Antibody Fv Variants Against a MoaD/ThiS Family Protein

The target was a MoaD/ThiS family protein from a Chloroflexota bacterium, a family of small sulfur carriers with a ubiquitin-like fold. The starting antibody Fv covered a compact patch: the helix bearing target Ile20, Arg23 and Pro24, then the loop running through Gly27, Gly28, Leu29 and Arg30, with Met96 at the edge. The patch mixes greasy side chains, exposed backbone and positive charge. The heavy chain (H:) supplied most of the contacts, while the light chain (L:) reached Leu29 and Arg30. Structures and changes in binding alike were computed, not measured. Residues are numbered sequentially along each chain.

Target sequence: MAGSRQRGPMSGNLTVFVPIGMRPLTGGLRTVSASGATISQVIDDLESRYPGFHMSLVEEGRLKSSLTIAVNSVEQPLGLLARVPKGAEIHIIQAMAGGKC

Starting design: VH: QVQLQQPGAELVRPGASVKLSCKASGYTFTDHFMNWFKQRPDQGLEWIGRIYPGNGVAHYNQKFKDKAILTVDRSSSTAYMQLSSLTSEDSAVYYCTRAVDIDYSVYVFDYWGQGTSVTVSS VL: DVVMTQTPLSLPVSLGDQASISCRSSQTLLDTDGDNGLHWYLQKPGQSPKLLIYKASNLDSGVPDRFSGSGSGTDFTLKISRVEAEDLGVYFCSQDFHDDVTFGGGTKLEIK

In silico complex, binder last:
Amino acid sequence: MAGSRQRGPMSGNLTVFVPIGMRPLTGGLRTVSASGATISQVIDDLESRYPGFHMSLVEEGRLKSSLTIAVNSVEQPLGLLARVPKGAEIHIIQAMAGGKC
Amino acid sequence: QVQLQQPGAELVRPGASVKLSCKASGYTFTDHFMNWFKQRPDQGLEWIGRIYPGNGVAHYNQKFKDKAILTVDRSSSTAYMQLSSLTSEDSAVYYCTRAVDIDYSVYVFDYWGQGTSVTVSS
Amino acid sequence: DVVMTQTPLSLPVSLGDQASISCRSSQTLLDTDGDNGLHWYLQKPGQSPKLLIYKASNLDSGVPDRFSGSGSGTDFTLKISRVEAEDLGVYFCSQDFHDDVTFGGGTKLEIK
């Protein structure tokens, strides 16, 4: 992994549901394909095709505290370290106003 | 109050290009997608594409990807659509409209420009 | 490609009549949260479209309650309980659930 880079679209077997606040990064696309075995790798894949995803999702090497990641409808408390099974649906969930922040 | 100002009419010749403007006021221009539509009398509304003024990222209806180019000028709060290689099929009213999200769930078009009538004639 | 089909194309009515307009989508518009990405607009003669109903059944601010919307998935209906002269124009359904925005062909509401 460290010595090679996958360029261009891989036929992604993952579907990422983009929250409405981040759809400016994708030109308004609600879902995008992705690949990766962990959420961190999925974010790297998204960043390579949609600049700005890493800054929107990650702060100081961790998933932003205002965000939750669900994999196949199961929230993932491990954040960036969470494993992603093949063919998974990933939801990026942003906390609403009115929460603690 | 939100306004989208479009010129009323453009007369152009076949084969030329035209750059249509949509000047926004009354809201933060960089915070909302701007969408463009084509309307001919017998064909209803066709979505051309959208652009996010905050970052300039656009997405196009595949039908229009070789016809239209969307840009913005953030300093003047103005969105532009350039139409190229004009033919009589491009004669239409073109609208710009602001998208607003509802409940973090959907986009709707809450404010529309008055439309620019483009006529392509020899 | 999502195809939006409206029926009828023209709907002549008398003032005070009930009107009903159908919109059918070639693909589901229902998301996993139970929201439908289906909206209704009215374009009065010489004007730009105006939002009436969002997410299939929610009236936009200032829209009279004689308007209602219903349906889910692929089949949607807009109803006007008592048509008034100000309701005349072309009604469009639209979807934004899929990546491209698609409008129906329109239904012209007109007085007989």

1. Round 1 tested L:p.Thr32Arg/L:p.Asp99Glu, and the prediction put it level with the starting design, which stayed the running best. L:Thr32, in CDR-L1, had no steady target contact; arginine there hydrogen-bonded to and packed against target His91. In CDR-L3, L:Glu99 kept the packing of L:Asp99 on target Leu29. The extra contact at His91 brought no predicted gain, and the contacts don't show why.

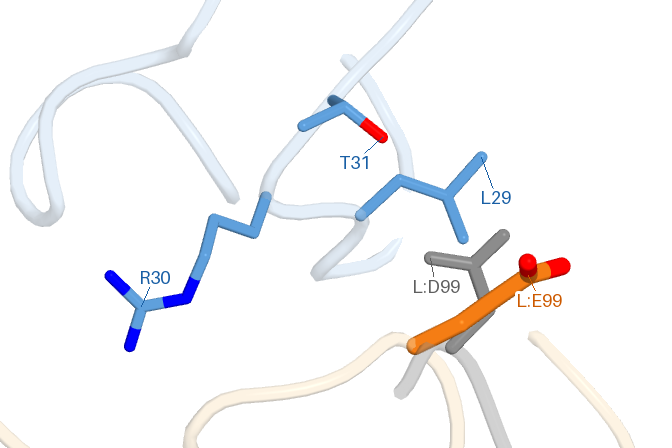
Close-up of L:p.Asp99Glu near target Leu29, Arg30 and Thr31, with the old side chain in gray, the new one in orange and the target's residues in blue. Here and below, any dashes link polar atoms that lie close in one sampled model; the discussion ignores those that don't recur across predictions.

2. Round 2 combined H:p.Phe33Ile/H:p.Tyr104Ser, and the modelled interface deteriorated severely, so the starting design remained the running best. H:Phe33, in CDR-H1, had packed against target Arg23, Pro24, Gly27 and Gly28, while H:Tyr104, in CDR-H3, had covered Ile20 and Met96. The model could not place the variant reliably, so its new contacts are unknown. Losing two aromatic rings at once, with nothing bulky added, may have left too little surface, but the two mutations cannot be separated.

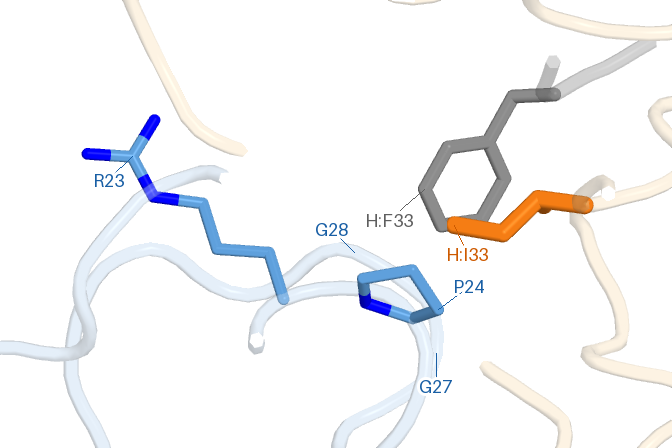
Close-up of H:p.Phe33Ile, with target Arg23, Pro24, Gly27 and Gly28.

3. Round 3 returned to the starting design with H:p.Asp103Trp/H:p.Tyr104Ser/L:p.Thr32Val/L:p.Phe97Ala. It came out ahead in the prediction, and all four mutations were carried forward. The binder shifted on the target. H:Trp103, in CDR-H3, packed on target Gly21, where aspartate had made no steady contact, and L:Val32 packed on Phe17. H:Ser104 and L:Ala97 only grazed Ile20 and Arg30, where larger aromatic residues had packed. The backbones of H:Ser105 and L:Asp96 gained hydrogen bonds to Arg30, while H:Tyr107 lost its bond to the backbone of Ile20. New nonpolar contacts may have contributed, but no single mutation can take the credit.

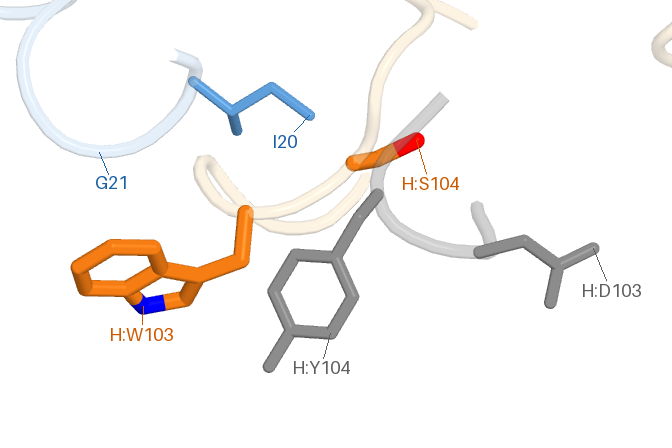
Close-up of H:p.Tyr104Ser and H:p.Asp103Trp, the old binder laid onto the new pose, with target Ile20 and Gly21.

4. Round 4 added H:p.Phe33Leu/H:p.Ile102Asp. This was expected to be a far stronger binder, and it became the running best. H:Leu33 kept the packing on target Pro24 and Gly27 but gave up Gly28. H:Ile102, in CDR-H3, had packed on Pro24; H:Asp102 merely brushed Ile20. Around them, H:Tyr52 gained packing on Leu25, and the side chain of H:Asn55 exchanged its hydrogen bond to the backbone of Pro24 for bonds to the backbones of Leu25 and Pro51. H:His59 lost Gly27, and the backbone of H:Ser105 lost Arg30. The smaller leucine may have given CDR-H2 room to settle, though the aspartate changed alongside it.

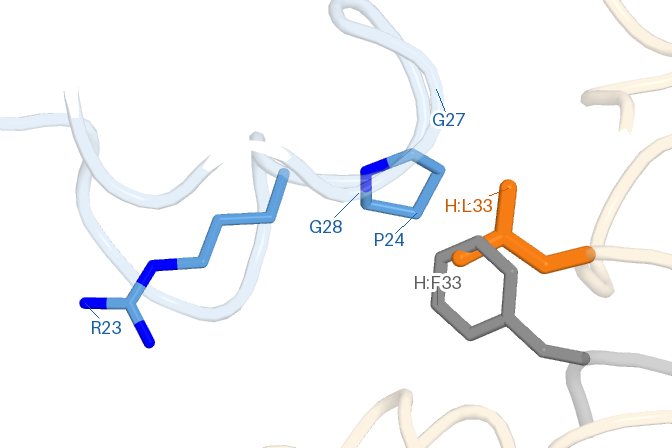
Close-up of H:p.Phe33Leu, with target Arg23, Pro24, Gly27 and Gly28.

5. Round 5 tried H:p.Arg50Gly/H:p.Asp102Trp/H:p.Ser105Phe/L:p.Asp96Glu, which fell far behind in the prediction; the running best was unchanged. H:Arg50, in CDR-H2, had hydrogen-bonded to the backbones of target Gly27 and Gly28 and packed on both. L:Asp96, in CDR-L3, had formed a salt bridge with Arg30, plus a hydrogen bond from its own backbone. H:Asp102 and H:Ser105 had only skimmed Ile20. No dependable pose emerged for the variant. Glycine has no side chain to replace arginine's contacts, a likely contributor among four simultaneous changes.

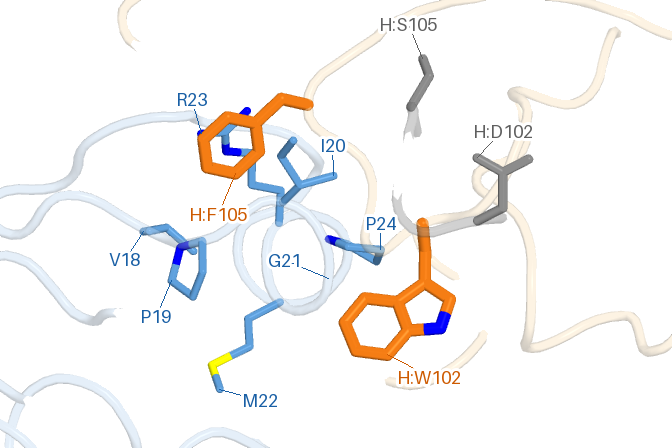
Close-up of H:p.Asp102Trp and H:p.Ser105Phe, the variant laid onto the earlier design's pose, with target Val18 through Pro24.

6. Round 6 paired H:p.Trp103Tyr/L:p.Asp33Trp and was predicted to be a weaker binder, so neither mutation was kept. H:Tyr103 touched target Ile20 as lightly as H:Trp103 had. L:Asp33, in CDR-L1, had packed on Ile20 and formed a salt bridge with Arg23; L:Trp33 had no steady contact. H:Arg50 also lost its bonds to the backbones of Gly27 and Gly28 and sat near the like charge of Arg23. New backbone hydrogen bonds from H:Ser105 to Arg23 and L:His98 to Arg30 did not compensate in the prediction. A plausible reason is that uncharged tryptophan cannot form the salt bridge to Arg23.

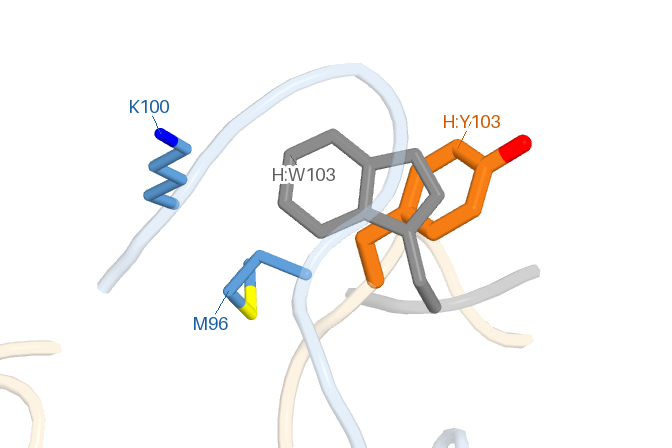
Close-up of H:p.Trp103Tyr, with target Met96 and Lys100.

7. Round 7 introduced H:p.Asn55Phe/H:p.Val57Ile in CDR-H2, and the modelled interface deteriorated greatly; the running best stood. H:Asn55 had hydrogen-bonded to the backbones of target Leu25 and Pro51 and packed on Pro51. H:Phe55 packed on Pro24 and Leu25 instead, and H:Ile57 moved to Pro24 from the Thr26 and Tyr50 contacts of valine. The pose shifted: H:Leu33 and H:Trp103 found new packing on Ile20, Pro19 and Met22, but H:Leu33 and H:Arg50 lost Gly27. Phenylalanine's nonpolar side chain cannot replace asparagine's hydrogen bonds, which may explain part of the loss.

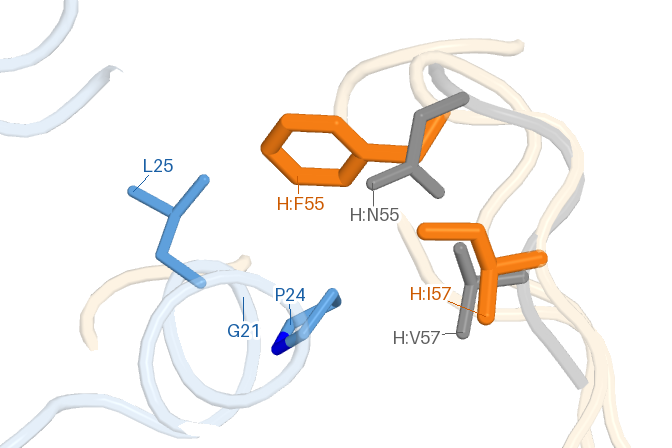
Close-up of H:p.Asn55Phe and H:p.Val57Ile, the old binder laid onto the new pose, with target Gly21, Pro24 and Leu25.

8. Round 8 changed four contact residues, H:p.Leu33Asn/H:p.His59Leu/H:p.Tyr107Asp/L:p.Asp31Gln. It was expected to be a much weaker binder and was not carried forward. H:Leu33 had packed on target Pro24 and Gly27, and H:His59 on Leu29. H:Tyr107 had lain against Arg23, Gly28 and Arg30 while hydrogen-bonding to the backbone of Gly28, and L:Asp31 had formed a salt bridge with Arg30. The variant's placement was too uncertain to read. Neutral glutamine cannot keep that salt bridge, one probable cost among several.

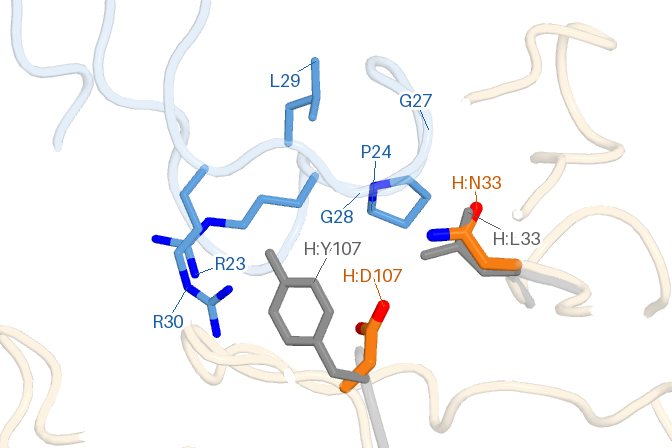
Close-up of H:p.Tyr107Asp and H:p.Leu33Asn, the variant laid onto the earlier design's pose, with target Arg23, Pro24 and Gly27 through Arg30.

9. Round 9 made H:p.Asn55His/L:p.Ala97Val, and it came out far behind in the prediction, leaving the running best in place. H:Asn55 had held the backbones of target Leu25 and Pro51, whereas L:Ala97 had only grazed Arg30. The model gave no trustworthy arrangement for either replacement. Histidine's larger ring may not fit where asparagine sat, though the valine could also have contributed.

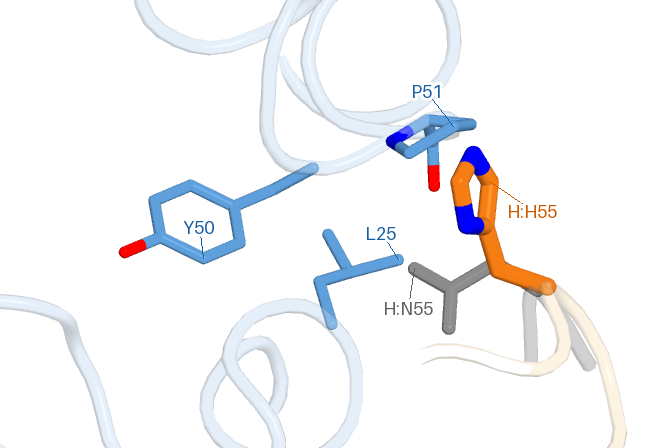
Close-up of H:p.Asn55His, the variant laid onto the earlier design's pose, with target Leu25, Tyr50 and Pro51.

10. Round 10 brought in H:p.Leu33Pro/H:p.Asp102Asn. The modelled interface deteriorated by a wide margin, and the running best was retained. H:Leu33 had packed on target Pro24 and Gly27, while H:Asp102 had scarcely met Ile20. The new pose could not be trusted. Proline's rigid ring may have disturbed CDR-H1, but asparagine also removed a negative charge, and the pair leaves the two effects tangled.

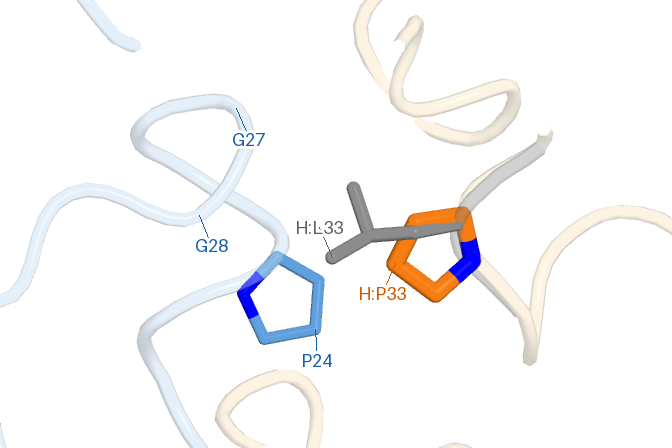
Close-up of H:p.Leu33Pro, the variant laid onto the earlier design's pose, with target Pro24, Gly27 and Gly28.

11. Round 11 put the original aromatic residue back in CDR-H1 through H:p.Leu33Phe/H:p.Ser105Gly, and was predicted to bind much more weakly; the running best held. H:Phe33 packed on target Pro24 and Gly27 and regained Gly28, and the backbone of H:Gly105 hydrogen-bonded to Arg23 and Arg30. Yet H:Tyr52 lost Leu25, and H:Asn55 gave up the backbones of Leu25 and Pro51 for that of Pro24. H:His59 regained Gly27. The bulkier ring may have crowded CDR-H2 out of its better position, reversing much of the contact pattern from round 4.

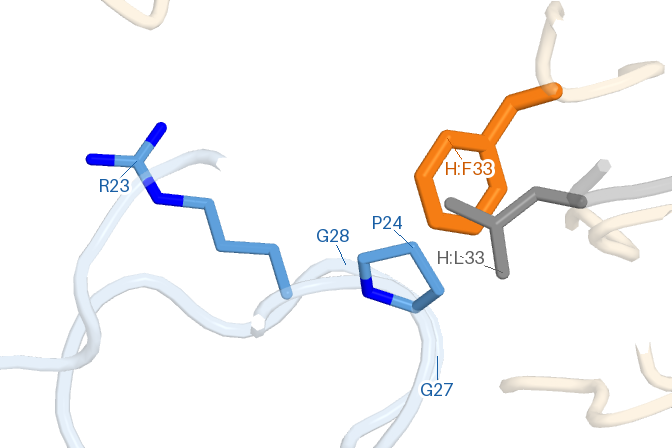
Close-up of H:p.Leu33Phe, with target Arg23, Pro24, Gly27 and Gly28.

12. Round 12 tested H:p.Tyr52Ser/L:p.Val32Tyr, and the prediction placed it far behind the running best, which did not change. H:Tyr52, in CDR-H2, had packed on target Pro24 and Leu25; H:Ser52 reached only Pro24. L:Tyr32 packed on His91 rather than on Arg30, as valine had. H:Leu33 lost Pro24 and Gly27, and H:Arg50 lost its bond to the backbone of Gly27. H:Asn55 bonded to the backbone of Pro24, H:Val57 packed on Gly27, and the backbone of H:Ser105 bonded to Arg23. Serine is too small to replace tyrosine's packing surface, a likely part of the loss.

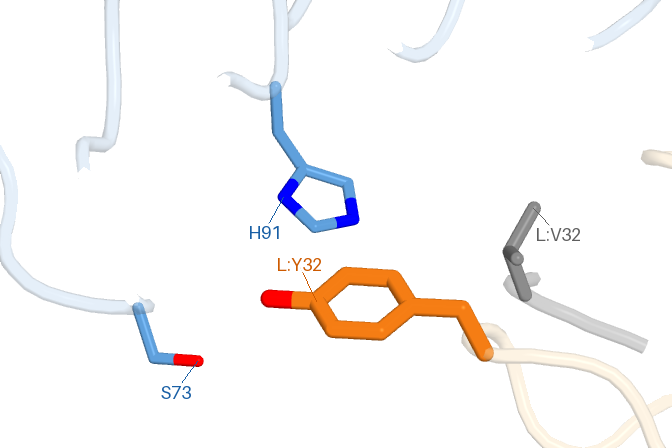
Close-up of L:p.Val32Tyr, the old binder laid onto the new pose, with target Ser73 and His91.

13. Round 13 tried H:p.Tyr52Arg/H:p.Asp102Tyr and was expected to be a far weaker binder, so the running best stayed put. H:Tyr52 had packed on target Pro24 and Leu25; H:Asp102 had made only marginal contact with Ile20. The variant's pose was unreliable. A charged arginine probably suits those nonpolar neighbors less well than an aromatic ring, although the second mutation clouds the reading.

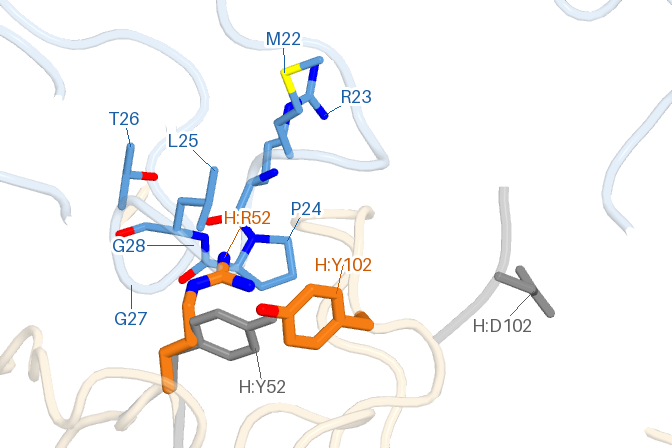
Close-up of H:p.Tyr52Arg and H:p.Asp102Tyr, the variant laid onto the earlier design's pose, with target Met22 through Gly28.

14. Round 14 made two conservative-looking changes, H:p.Asn55Asp/L:p.Val32Ile, and the modelled interface deteriorated sharply. The running best was kept. H:Asn55 had bonded to the backbones of target Leu25 and Pro51, and L:Val32 had packed on Arg30. Neither new side chain could be placed with assurance. Aspartate nearly matches asparagine in size but brings a negative charge, which may not suit that spot; the isoleucine cannot be ruled out as a cause.

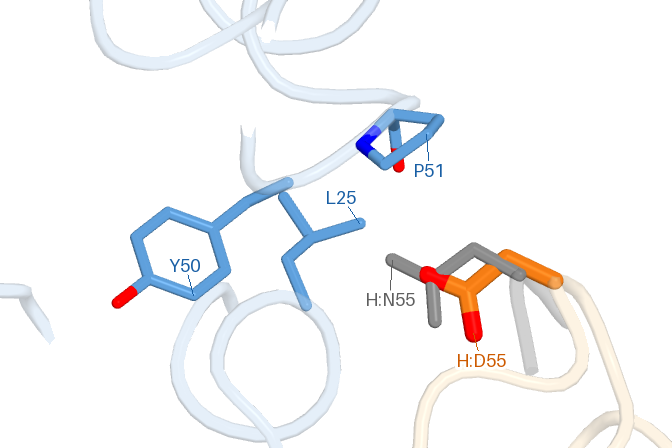
Close-up of H:p.Asn55Asp, the variant laid onto the earlier design's pose, with target Leu25, Tyr50 and Pro51.

15. Round 15 joined H:p.Val57Pro/L:p.Asp96Asn, and it came out well behind in the prediction; neither mutation was adopted. H:Val57 had packed on target Thr26 and Tyr50. L:Asp96 had paired with Arg30 through a salt bridge and a backbone hydrogen bond. No clear pose was obtained. Neutral asparagine cannot maintain the salt bridge, a reasonable partial explanation, with proline's effect unresolved.

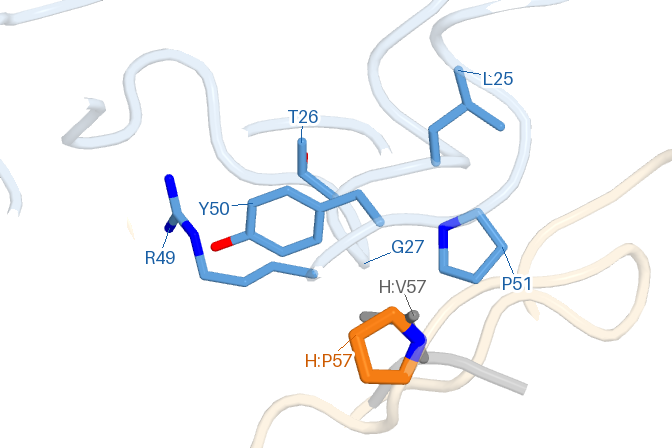
Close-up of H:p.Val57Pro, the variant laid onto the earlier design's pose, with target Leu25, Thr26, Gly27, Arg49, Tyr50 and Pro51.

16. Round 16 combined H:p.Ala58Thr/L:p.Gly37Ala, and the modelled interface improved, making this the running best. H:Thr58, in CDR-H2, had no steady target contact, just like the alanine before it. L:Ala37, in CDR-L1, lightly touched target Arg30, which glycine had not. So slight a change in contacts does not explain the predicted gain, nor show which mutation mattered.

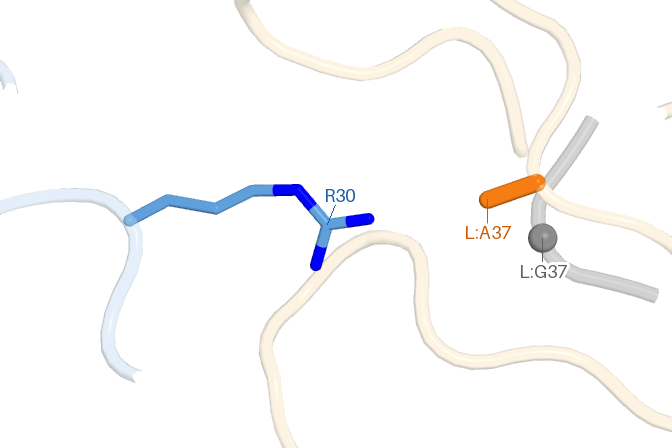
Close-up of L:p.Gly37Ala, with target Arg30.

The round 16 design was the overall best, predicted to bind far more strongly than the starting antibody. It carried H:p.Phe33Leu/H:p.Ala58Thr/H:p.Ile102Asp/H:p.Asp103Trp/H:p.Tyr104Ser and L:p.Thr32Val/L:p.Gly37Ala/L:p.Phe97Ala.

Final design: VH: QVQLQQPGAELVRPGASVKLSCKASGYTFTDHLMNWFKQRPDQGLEWIGRIYPGNGVTHYNQKFKDKAILTVDRSSSTAYMQLSSLTSEDSAVYYCTRAVDDWSSVYVFDYWGQGTSVTVSS VL: DVVMTQTPLSLPVSLGDQASISCRSSQTLLDVDGDNALHWYLQKPGQSPKLLIYKASNLDSGVPDRFSGSGSGTDFTLKISRVEAEDLGVYFCSQDAHDDVTFGGGTKLEIK

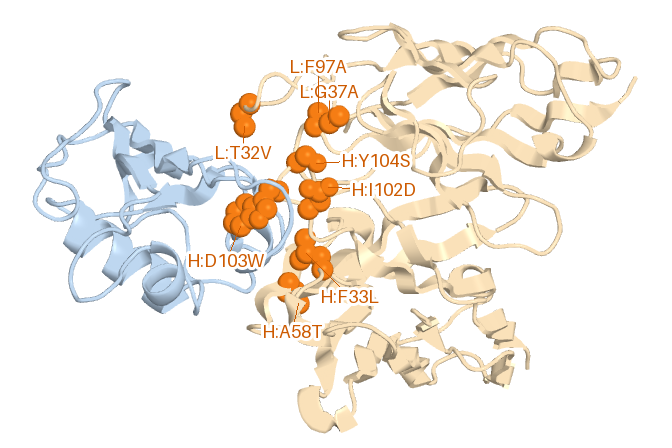
The whole final complex, with the target in pale blue, the binder in pale orange and the side chains that differ from the start as orange spheres.

For this target, the predictions favored a heavy chain that fits closely over Pro24 and the glycine loop. At H:33 they favored leucine, a medium-sized nonpolar residue; rounds with phenylalanine, asparagine or proline in its place fell far behind. At H:52 they favored tyrosine, whose ring packs on Pro24 and Leu25, over serine or arginine. H:Asn55 appeared to need its uncharged, hydrogen-bonding side chain to hold the backbones of Leu25 and Pro51, since rounds with phenylalanine, histidine or aspartate all lost heavily. H:Arg50 and H:Tyr107 held the backbone of the glycine loop, and H:Val57 covered Thr26 and Tyr50; rounds replacing any of them also did poorly.

On the light chain, the predictions favored acidic residues facing the target's arginines: L:Asp33 toward Arg23, and L:Asp31, L:Asp96 and L:Asp99 toward Arg30. Removing the charge at positions 31, 33 or 96 accompanied a predicted loss each time. Even glutamate at 96 appeared in a losing round, while glutamate at 99, tried only in the starting design, made little difference. What to avoid, then, is neutralizing those acids, enlarging H:33 or H:55, or putting a small or charged residue at H:52. Nearly all of this comes from mutations made together, so each position is a well-supported suspect rather than a proven cause.